Engineer: The surface in question is a helical stretch, with neighbouring strands and loops, on a DUF1816 domain-containing protein from Pleurocapsales. The binder is an antibody Fv, numbered sequentially along each chain.

The target sequence is: MMTIDRSSDSSIDGKYWWVEIVTANPQCIYYFGPFQSSQEAQTMGPGYIEDLQAEGAKEIQASIKYCNPKQLTIFEGESC

The starting design is: VH: EVQLVESGPALVKPTQTLTLTCSFSGFSLSERGVSLSWIRQPPGKALEWLALILHSPDSDYITYSSSLKTRLTISKDTSKSQVVLTMTNMDPVDTATYYCARSRTIPSVPGAGLDLWGRGTLVTVSS VL: QPVLTQPPSASGTPGQRVTISCSGSSSNIGRRGVSWYQQVPGTAPKLLIYGNNRRPSGVPDRFSGSKSATSASLAISGLQSEDEADYYCAARDSSLPGGWVFGGGTKLTVL

Structure prediction before any mutation:
């Protein structure tokens, strides 16, 4: 579980903006954030994609979600 | 205990090749998202990143400072828990304290930073 | 020449709040997280802030960070004499995939 230190809380119902990234090999779903706006998430998304590419992740697909994910990394099968 | 220790010669003559070793313990470079970098700092001056190595299932991911890439080679020996930096054609301006430092990808954290540093090793380049 | 721009010095008196700026570009701070390092003279740098505004365990909450567009700021409230050190910002840079860029450092003097 990740600890997030915030100076203020502007969220409604605990939802924030996230970059959701789905990969194959390993088969994973990642949530990067939280962000206060979709614009911020969109701006930061490419950096996360670059990091996952460097780690050897394949078939990287990213999207912006307004949500409250229960798990920030979801491994499907071949996790390390 | 998690730590990094740099080792190498304290004195190098101009034109010689510098070889530095970073010995690490308490973690593995085979863990996903774990990388080691070399950073140097000339006396009284700013930090300068040199090179990075990251384990990947197919082959290691390696990148170098663009200004120094023709002089640098980074490699690892996971059986010895070591990373090695080689820098060719040393010059007095390369006099600096050389550090190795670790970064880890932490899910949901933008830019996790260099969370573990060695104490550094001073390399003097002089005739 | 450092890629990120910091003021070369800053100062404050005990108890005051001091801010240190870090100016970058769209290839680094604009799309990557910022981290800050404290370096006491003669010692290795120590991670102070990561992910723009997060503190590692053991770093007092009087240290805080923020980011806006291509700039970042470190704030130190309740300034203490032991805060006298050099402070560096850093980020990954997309023009150097997997690479790091640092600021030139700010020498903080506690008067």
């Amino acid at each position: 579980m990740m600890t997030i230190d915030r100076s203020s809380d502007s969220s409604i119902d605990g939802k924030y903006w996230w970059v959701e990234i789905v990969t194959a090999n390993p088969q994973c779903i990642y949530y990067f954030g939280p962000f206060q706006s979709s614009q911020e998430a969109q701006t930061m998304g490419p950096g996360y994609i670059e990091d996952l590419q460097a780690e050897g992740a394949k078939e990287i697909q990213a999207s912006i979600k307004y949500c409250n994910p229960k798990q920030l990394t979801i491994f499907e099968g071949e996790s390390c | 205990e998690v730590q990094l220790v740099e080792s190498g010669p304290a004195l190098v003559k101009p034109t010689q090749t510098l070889t530095l070793t970073c010995s690490f313990s308490g973690f593995s470079l085979s863990e996903r998202g774990v990388s080691l970098s070399w950073i140097r700092q000339p006396p009284g001056k700013a930090l300068e990143w040199l090179a990075l190595i990251l384990h990947s299932p197919d082959s290691d991911y390696i990148t170098y400072s663009s200004s120094l890439k023709t002089r640098l080679t980074i490699s690892k020996d996971t059986s010895k828990s070591q990373v090695v930096l080689t820098m060719t054609n040393m010059d007095p301006v390369d006099t600096a304290t050389y550090y190795c430092a670790r970064s880890r990808t932490i899910p949901s954290v933008p830019g996790a930073g260099l969370d573990l540093w060695g104490r550094g090793t001073l390399v003097t380049v002089s005739s | 020449q450092p890629v990120l721009t910091q003021p070369p010095s800053a100062s404050g008196t005990p108890g005051q709040r001091v801010t240190i700026s870090c100016s970058g570009s769209s290839s680094n701070i604009g799309r990557r997280g910022v981290s800050w390092y404290q370096q006491v003279p003669g010692t290795a740098p120590k991670l102070l802030i990561y992910g723009n505004n997060r503190r590692p365990s053991g770093v007092p909450d009087r240290f805080s960070g923020s980011k806006s567009a291509t700039s970042a700021s470190l704030a130190i409230s309740g300034l203490q004499s032991e805060d006298e050190a050099d402070y560096y910002c850093a980020a990954r840079d997309s023009s150097l995939p997997g690479g790091w860029v640092f600021g030139g450092g700010t020498k903080l003097t506690v008067l």

Analyst: The structures here are computed, so every effect on binding is a prediction, not a measurement. Each candidate is compared with the reference, the best design so far.

Engineer: The start has no reliable pose, so its contacts are unknown. Do heavy-chain S108N in CDR-H3 and light-chain R31D in CDR-L1 make it stickier?

Analyst: No, it is predicted to be less sticky. The pose stays uncertain, so contacts cannot explain why.

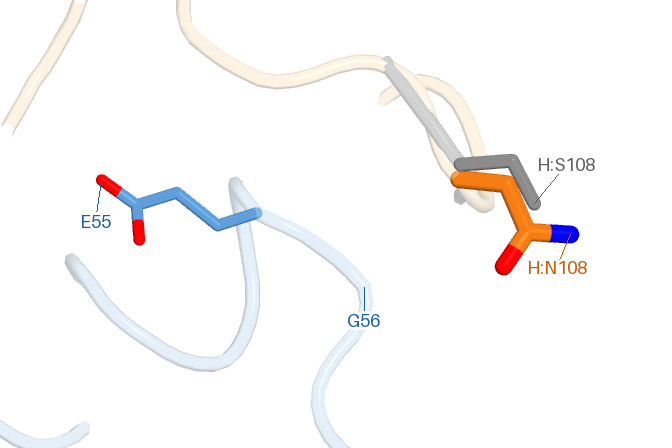
Heavy-chain S108N near target E55 and G56, with the old binder laid onto the new pose, the old side chain gray, the new one orange and target residues blue. Throughout, dashed lines are the polar contacts of just the one model drawn; the text goes by what most predictions agree on, which may be fewer bonds.

Engineer: With heavy-chain S108E and light-chain R32G, in those same loops, is binding tighter or looser?

Analyst: Looser, in the prediction, again without a settled pose. Both candidates add an acid and remove an arginine, which may suit the target's acidic helix poorly.

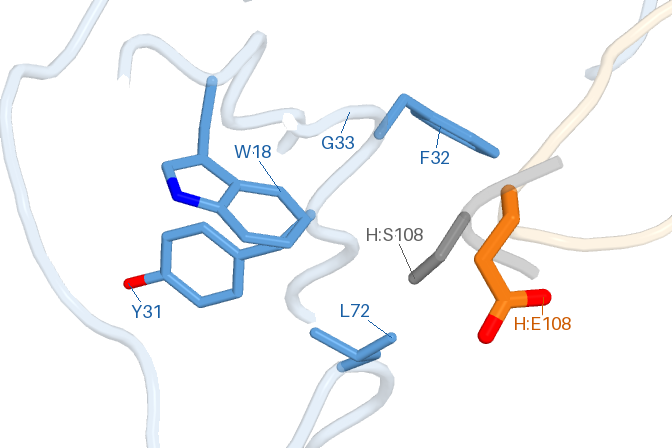
Heavy-chain S108E with target Y31, F32, G33 and L72.

Engineer: Does heavy-chain S108D alone hold the target more firmly?

Analyst: No, about as firmly, as modelled. The aspartate only grazes target M2, I4 and L72, so an acid here seems to offer little and cost little.

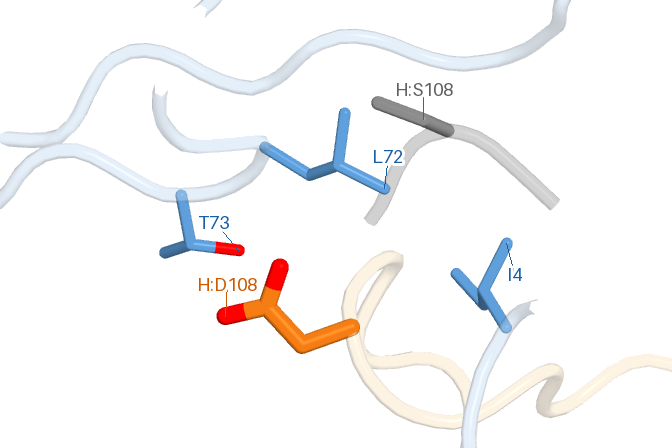
Heavy-chain S108D near target I4, L72 and T73, with the old binder laid onto the new pose.

Engineer: Would heavy-chain Y61R in CDR-H2 with P107E in CDR-H3 bind better or worse?

Analyst: Neither; predicted binding is about the same, with no dependable contacts to interpret.

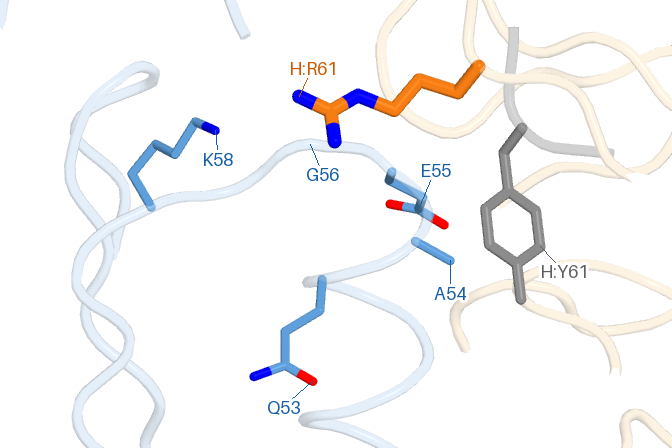
Heavy-chain Y61R with target Q53, A54, E55 and K58.

Engineer: Do heavy-chain R32K in CDR-H1 and I106Y in CDR-H3 make the binder stickier?

Analyst: No, the computed result is less sticky. One swap keeps a positive charge and the other adds an aromatic ring, but the unresolved pose implicates neither in particular.

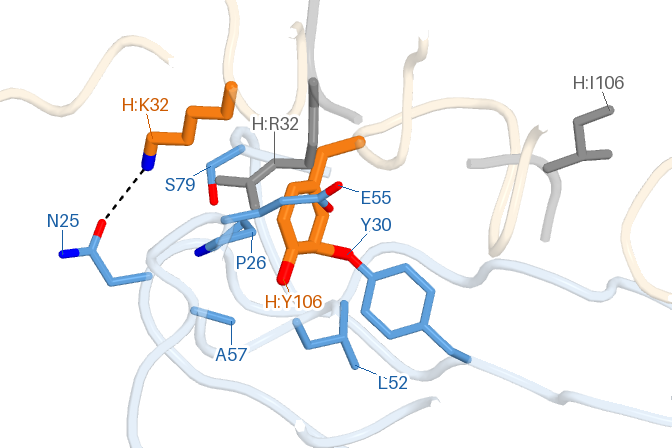
Heavy-chain R32K and I106Y with target P26, Y30, L52 and E55.

Engineer: Is binding tighter or looser with heavy-chain G33V in CDR-H1 and light-chain P97A in CDR-L3?

Analyst: It is expected to be looser. Replacing glycine and proline could alter loop shape, though there is no trustworthy pose to support that.

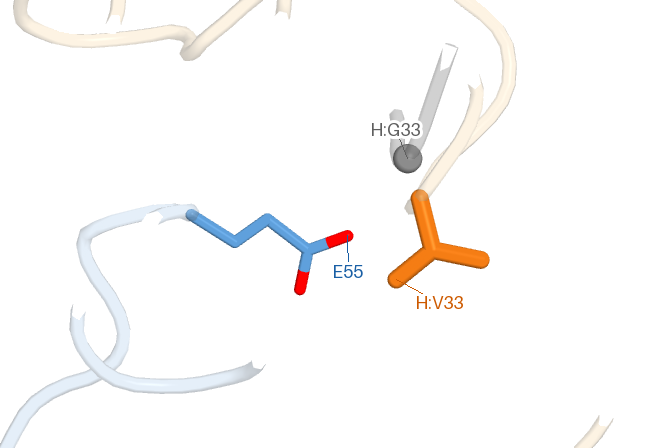
Heavy-chain G33V with target E55.

Engineer: Do heavy-chain R32F and light-chain S94H, in CDR-L3, leave the target more firmly bound?

Analyst: No, less firmly, by prediction. Placement is still unclear, and so is the cause. The start remains the reference.

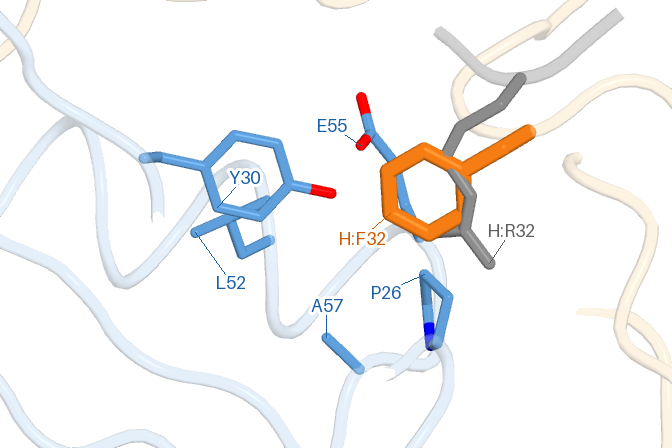
Heavy-chain R32F with target P26, Y30, L52 and E55.

Engineer: Would heavy-chain S108G and V109N, neighbours in CDR-H3 with no known contacts, bind better or worse?

Analyst: Better, in the model, and this candidate becomes the reference. A pose emerges: heavy-chain G108 makes a backbone-to-backbone hydrogen bond with target Y31, while heavy-chain N109 brushes target G33 and Y48. Glycine's flexibility may let the loop lie against the target strand, but neither swap is tested alone.

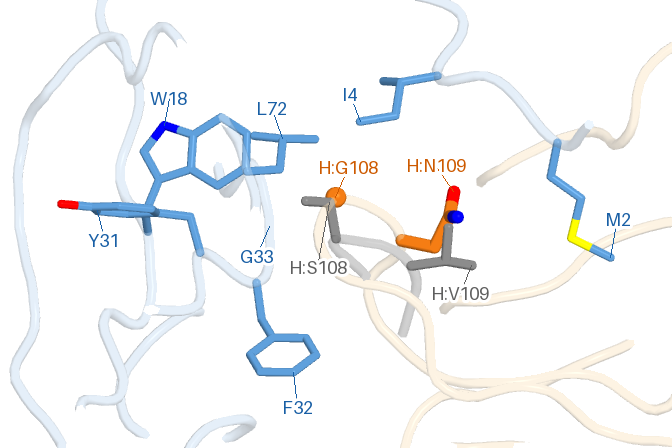
Heavy-chain S108G and V109N with target Y31, F32, G33 and L72.

Engineer: Alongside that bond from heavy-chain G108, light-chain R32 forms salt bridges with target E50 and D51, rests on target G47 and hydrogen-bonds to its backbone. Do heavy-chain G108Y and light-chain R32N make the binder stickier?

Analyst: No, it is predicted to be far less sticky, and the pose becomes uncertain. Tyrosine may crowd the strand, and neutral asparagine cannot form salt bridges. Either could be responsible.

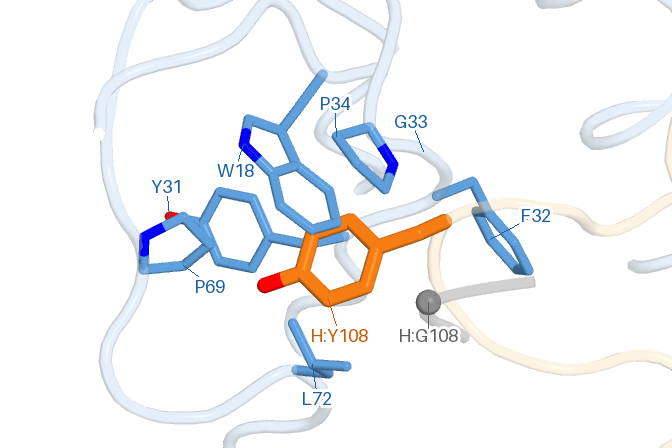
Heavy-chain G108Y near target Y31, F32, G33 and L72, with the variant laid onto the earlier pose.

Engineer: Heavy-chain L54 in CDR-H2 lies against target A54 and E55. Is binding tighter or looser with heavy-chain L54H plus light-chain R32V, which replaces that same bridging arginine?

Analyst: Far looser, as computed, with no reliable placement. Lost charge pairing is again a plausible cause, though the more polar histidine may also pack less well than leucine.

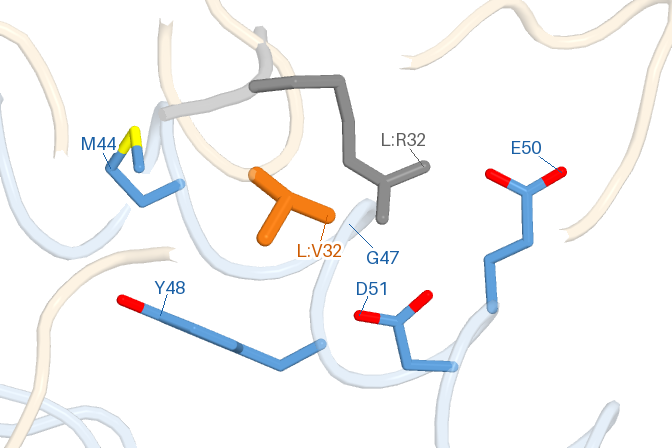
Light-chain R32V with target G47, E50 and D51.

Engineer: Light-chain N52 in CDR-L2 skims target M44, and light-chain S94 hydrogen-bonds to target E50. Do light-chain N52Y and S94V give a firmer hold?

Analyst: No, the predicted hold is far less firm, and the pose is unresolved. Valine lacks serine's hydrogen-bonding hydroxyl, and tyrosine may be too bulky; their effects cannot be separated.

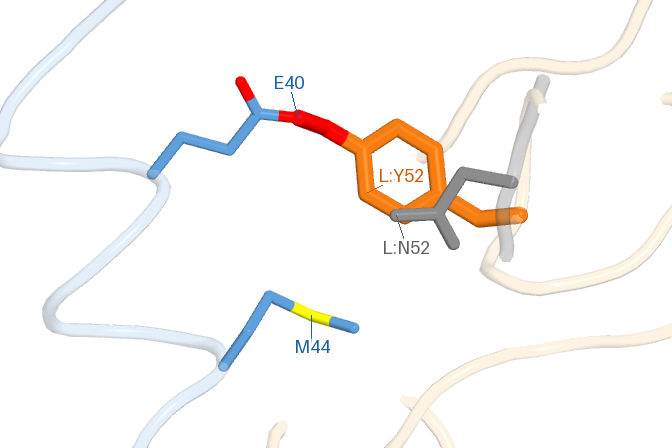
Light-chain N52Y with target E40 and M44.

Engineer: Heavy-chain T105 in CDR-H3 sits against target F32 and D51, while light-chain G33 in CDR-L1 just reaches target M44. Would heavy-chain T105R with light-chain G33P bind better or worse?

Analyst: Better, by prediction, so both carry forward. The arginine keeps contact with target F32 and forms a salt bridge with E55, while the proline nestles against target M44. Charge pairing and nonpolar packing may both help.

Elsewhere, heavy-chain G108 moves its backbone bond from target Y31 to G33, whose backbone also bonds to light-chain R54. Heavy-chain L54 and P107 lose their packing against target A54 and F32, respectively.

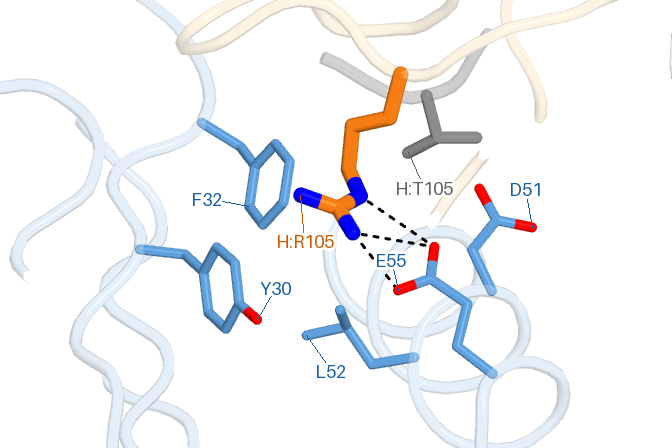
Heavy-chain T105R with target F32, D51 and E55.

Engineer: With that glycine now bonded to target G33, does heavy-chain G108Y alone make the binder stickier?

Analyst: No, far less sticky, as modelled. The tyrosine leans on target L72, the backbone bond disappears and the pose shifts. New packing of heavy-chain R105 against target Y30 and light-chain P33 against target Y48 does not compensate. The ring probably prevents the close backbone approach that glycine allows.

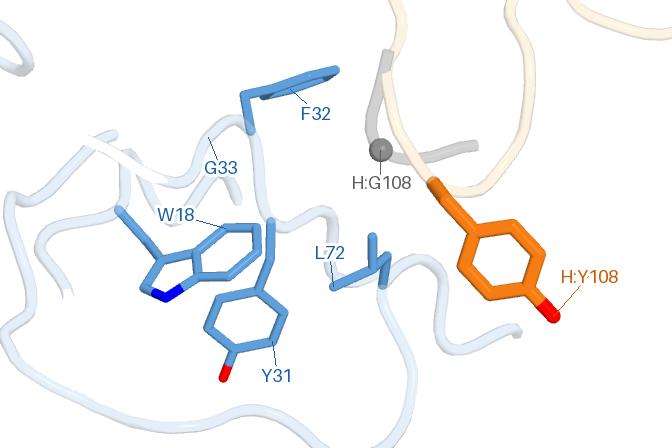
Heavy-chain G108Y with target Y31, F32, G33 and L72.

Engineer: Heavy-chain S56 in CDR-H2 has only glancing contact with target A54, E55 and G56. Does heavy-chain S56N bind more tightly or more loosely?

Analyst: More tightly, in the prediction, making this the reference. Asparagine hydrogen-bonds to the backbone of target A54 and packs against E55, while heavy-chain L54 regains target A54. The longer amide side chain likely spans a gap that serine cannot.

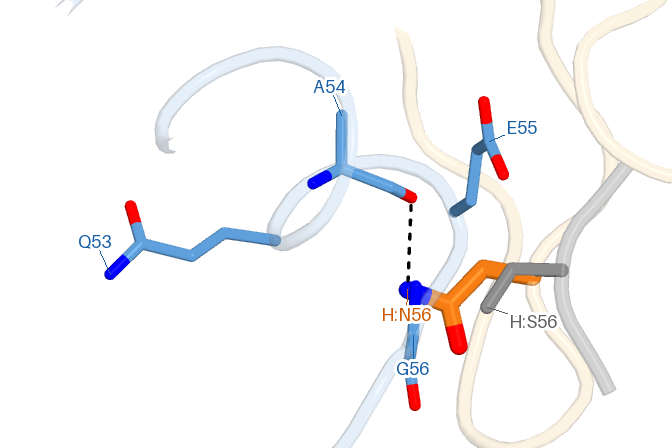
Heavy-chain S56N with target A54, E55 and G56.

Engineer: Heavy-chain D58 in CDR-H2 forms a salt bridge with target K58, and heavy-chain P110 in CDR-H3 grazes target Y48. Do heavy-chain D58N and P110L hold the target more firmly?

Analyst: No, the expected hold is about as firm, so the reference stays. The salt bridge fades to a light touch, while leucine packs against target G47 and Y48 and gains a backbone hydrogen bond to Y48. Heavy-chain R32 also bonds to the backbone of target E55. Gains and losses may cancel.

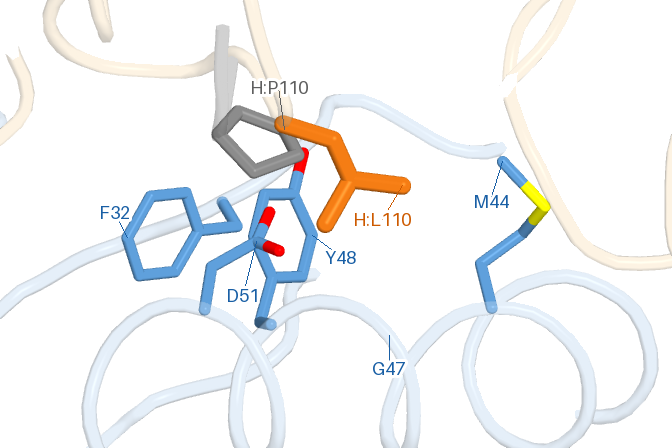
Heavy-chain P110L with target M44, G47, Y48 and D51.

Engineer: Light-chain G30 in CDR-L1 scarcely meets target T43. Would light-chain G30L with heavy-chain P110L, again replacing the proline beside target Y48, bind better or worse?

Analyst: Better, as computed, and both swaps are kept. Light-chain L30 packs against target T43, while heavy-chain L110 this time only brushes target G33 and P34. Heavy-chain N109 gains hydrogen bonds to the backbones of target Y31 and L72 and rests on F32. Removing proline may let CDR-H3 resettle, and the light-chain leucine may fill a gap, but neither earns sole credit.

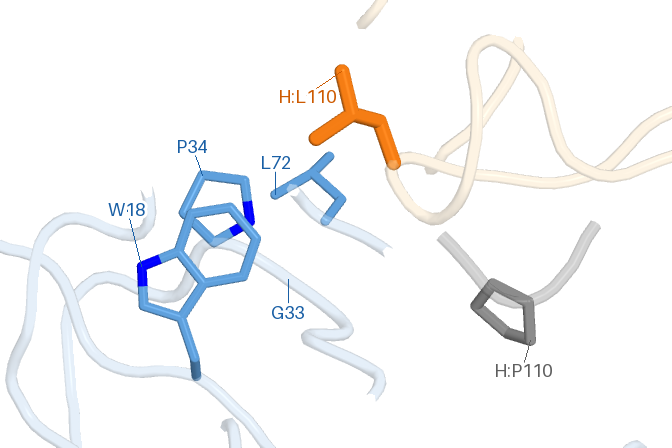
Heavy-chain P110L near target G33, P34 and L72, with the old binder laid onto the new pose.

Engineer: Heavy-chain L54 lies against target A54 and E55, and light-chain R92 in CDR-L3 forms a salt bridge with target D51. Do heavy-chain L54W and light-chain R92H make the binder stickier?

Analyst: No, it is predicted to be less sticky. Tryptophan keeps the packing and extends it to target D51, but histidine makes no steady contact, and heavy-chain N109 loses its backbone bonds and its packing on target F32. Extra bulk seems a poor substitute for those interactions, though either swap could be at fault.

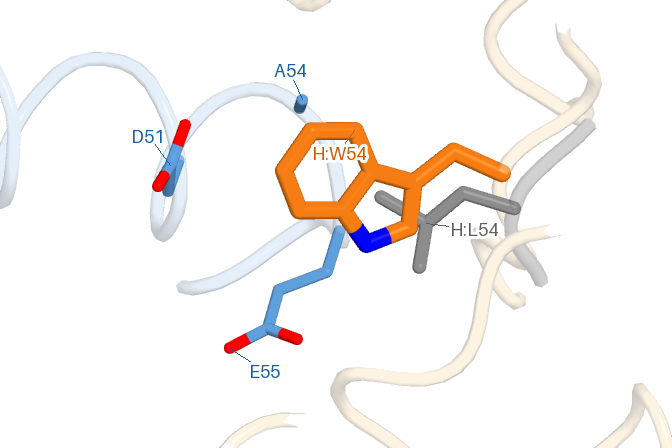
Heavy-chain L54W with target D51, A54 and E55.

Engineer: Light-chain R32 still rests on target G47 and bridges to E50 and D51. Is binding tighter or looser with light-chain R32M?

Analyst: Far looser, in the model. Methionine keeps the packing on target G47 but loses the salt bridges, and heavy-chain N109 again loses those same contacts. This lone swap suggests that the arginine's charged tip steadies the wider interface, consistent with the poorer candidates carrying glycine, asparagine or valine here.

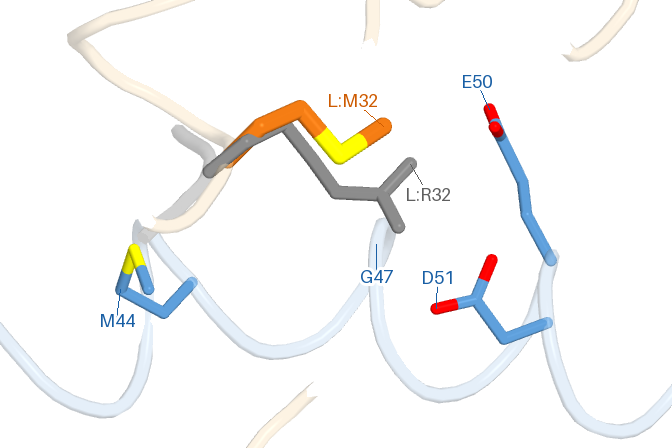
Light-chain R32M with target G47, E50 and D51.

Engineer: Which design is best overall?

Analyst: The one with heavy-chain S56N, T105R, S108G, V109N and P110L, plus light-chain G30L and G33P. It is predicted to bind far better than the start, with a confidently modelled interface.

Its sequences are: VH: EVQLVESGPALVKPTQTLTLTCSFSGFSLSERGVSLSWIRQPPGKALEWLALILHNPDSDYITYSSSLKTRLTISKDTSKSQVVLTMTNMDPVDTATYYCARSRRIPGNLGAGLDLWGRGTLVTVSS VL: QPVLTQPPSASGTPGQRVTISCSGSSSNILRRPVSWYQQVPGTAPKLLIYGNNRRPSGVPDRFSGSKSATSASLAISGLQSEDEADYYCAARDSSLPGGWVFGGGTKLTVL

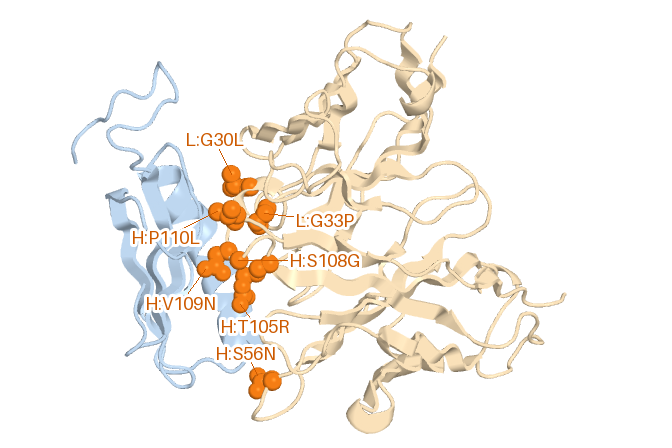
The whole final complex, with the target pale blue, the binder pale orange and side chains that differ from the start as orange spheres.

Engineer: What does this target want from a binder?

Analyst: The predictions favor arginines facing its acidic helix: light-chain R32 at target E50 and D51, light-chain R92 at target D51, and heavy-chain R105 at target E55. Heavy-chain D58 supplies the opposite charge for target K58.

They also favor compact polar side chains, with heavy-chain N56 bonding to the backbone of target A54, heavy-chain N109 to target Y31, L72 and T73, and light-chain S94 to target E50. Moderate nonpolar groups provide packing: light-chain L30 and P33 on target T43 and M44, and heavy-chain L54 on target A54 and E55.

The clearest things to avoid are removing the charge at light-chain R32 and putting a bulky ring in place of heavy-chain G108. Replacing heavy-chain L54 or light-chain R92 or S94 also looks unfavorable, though that evidence comes only from paired swaps.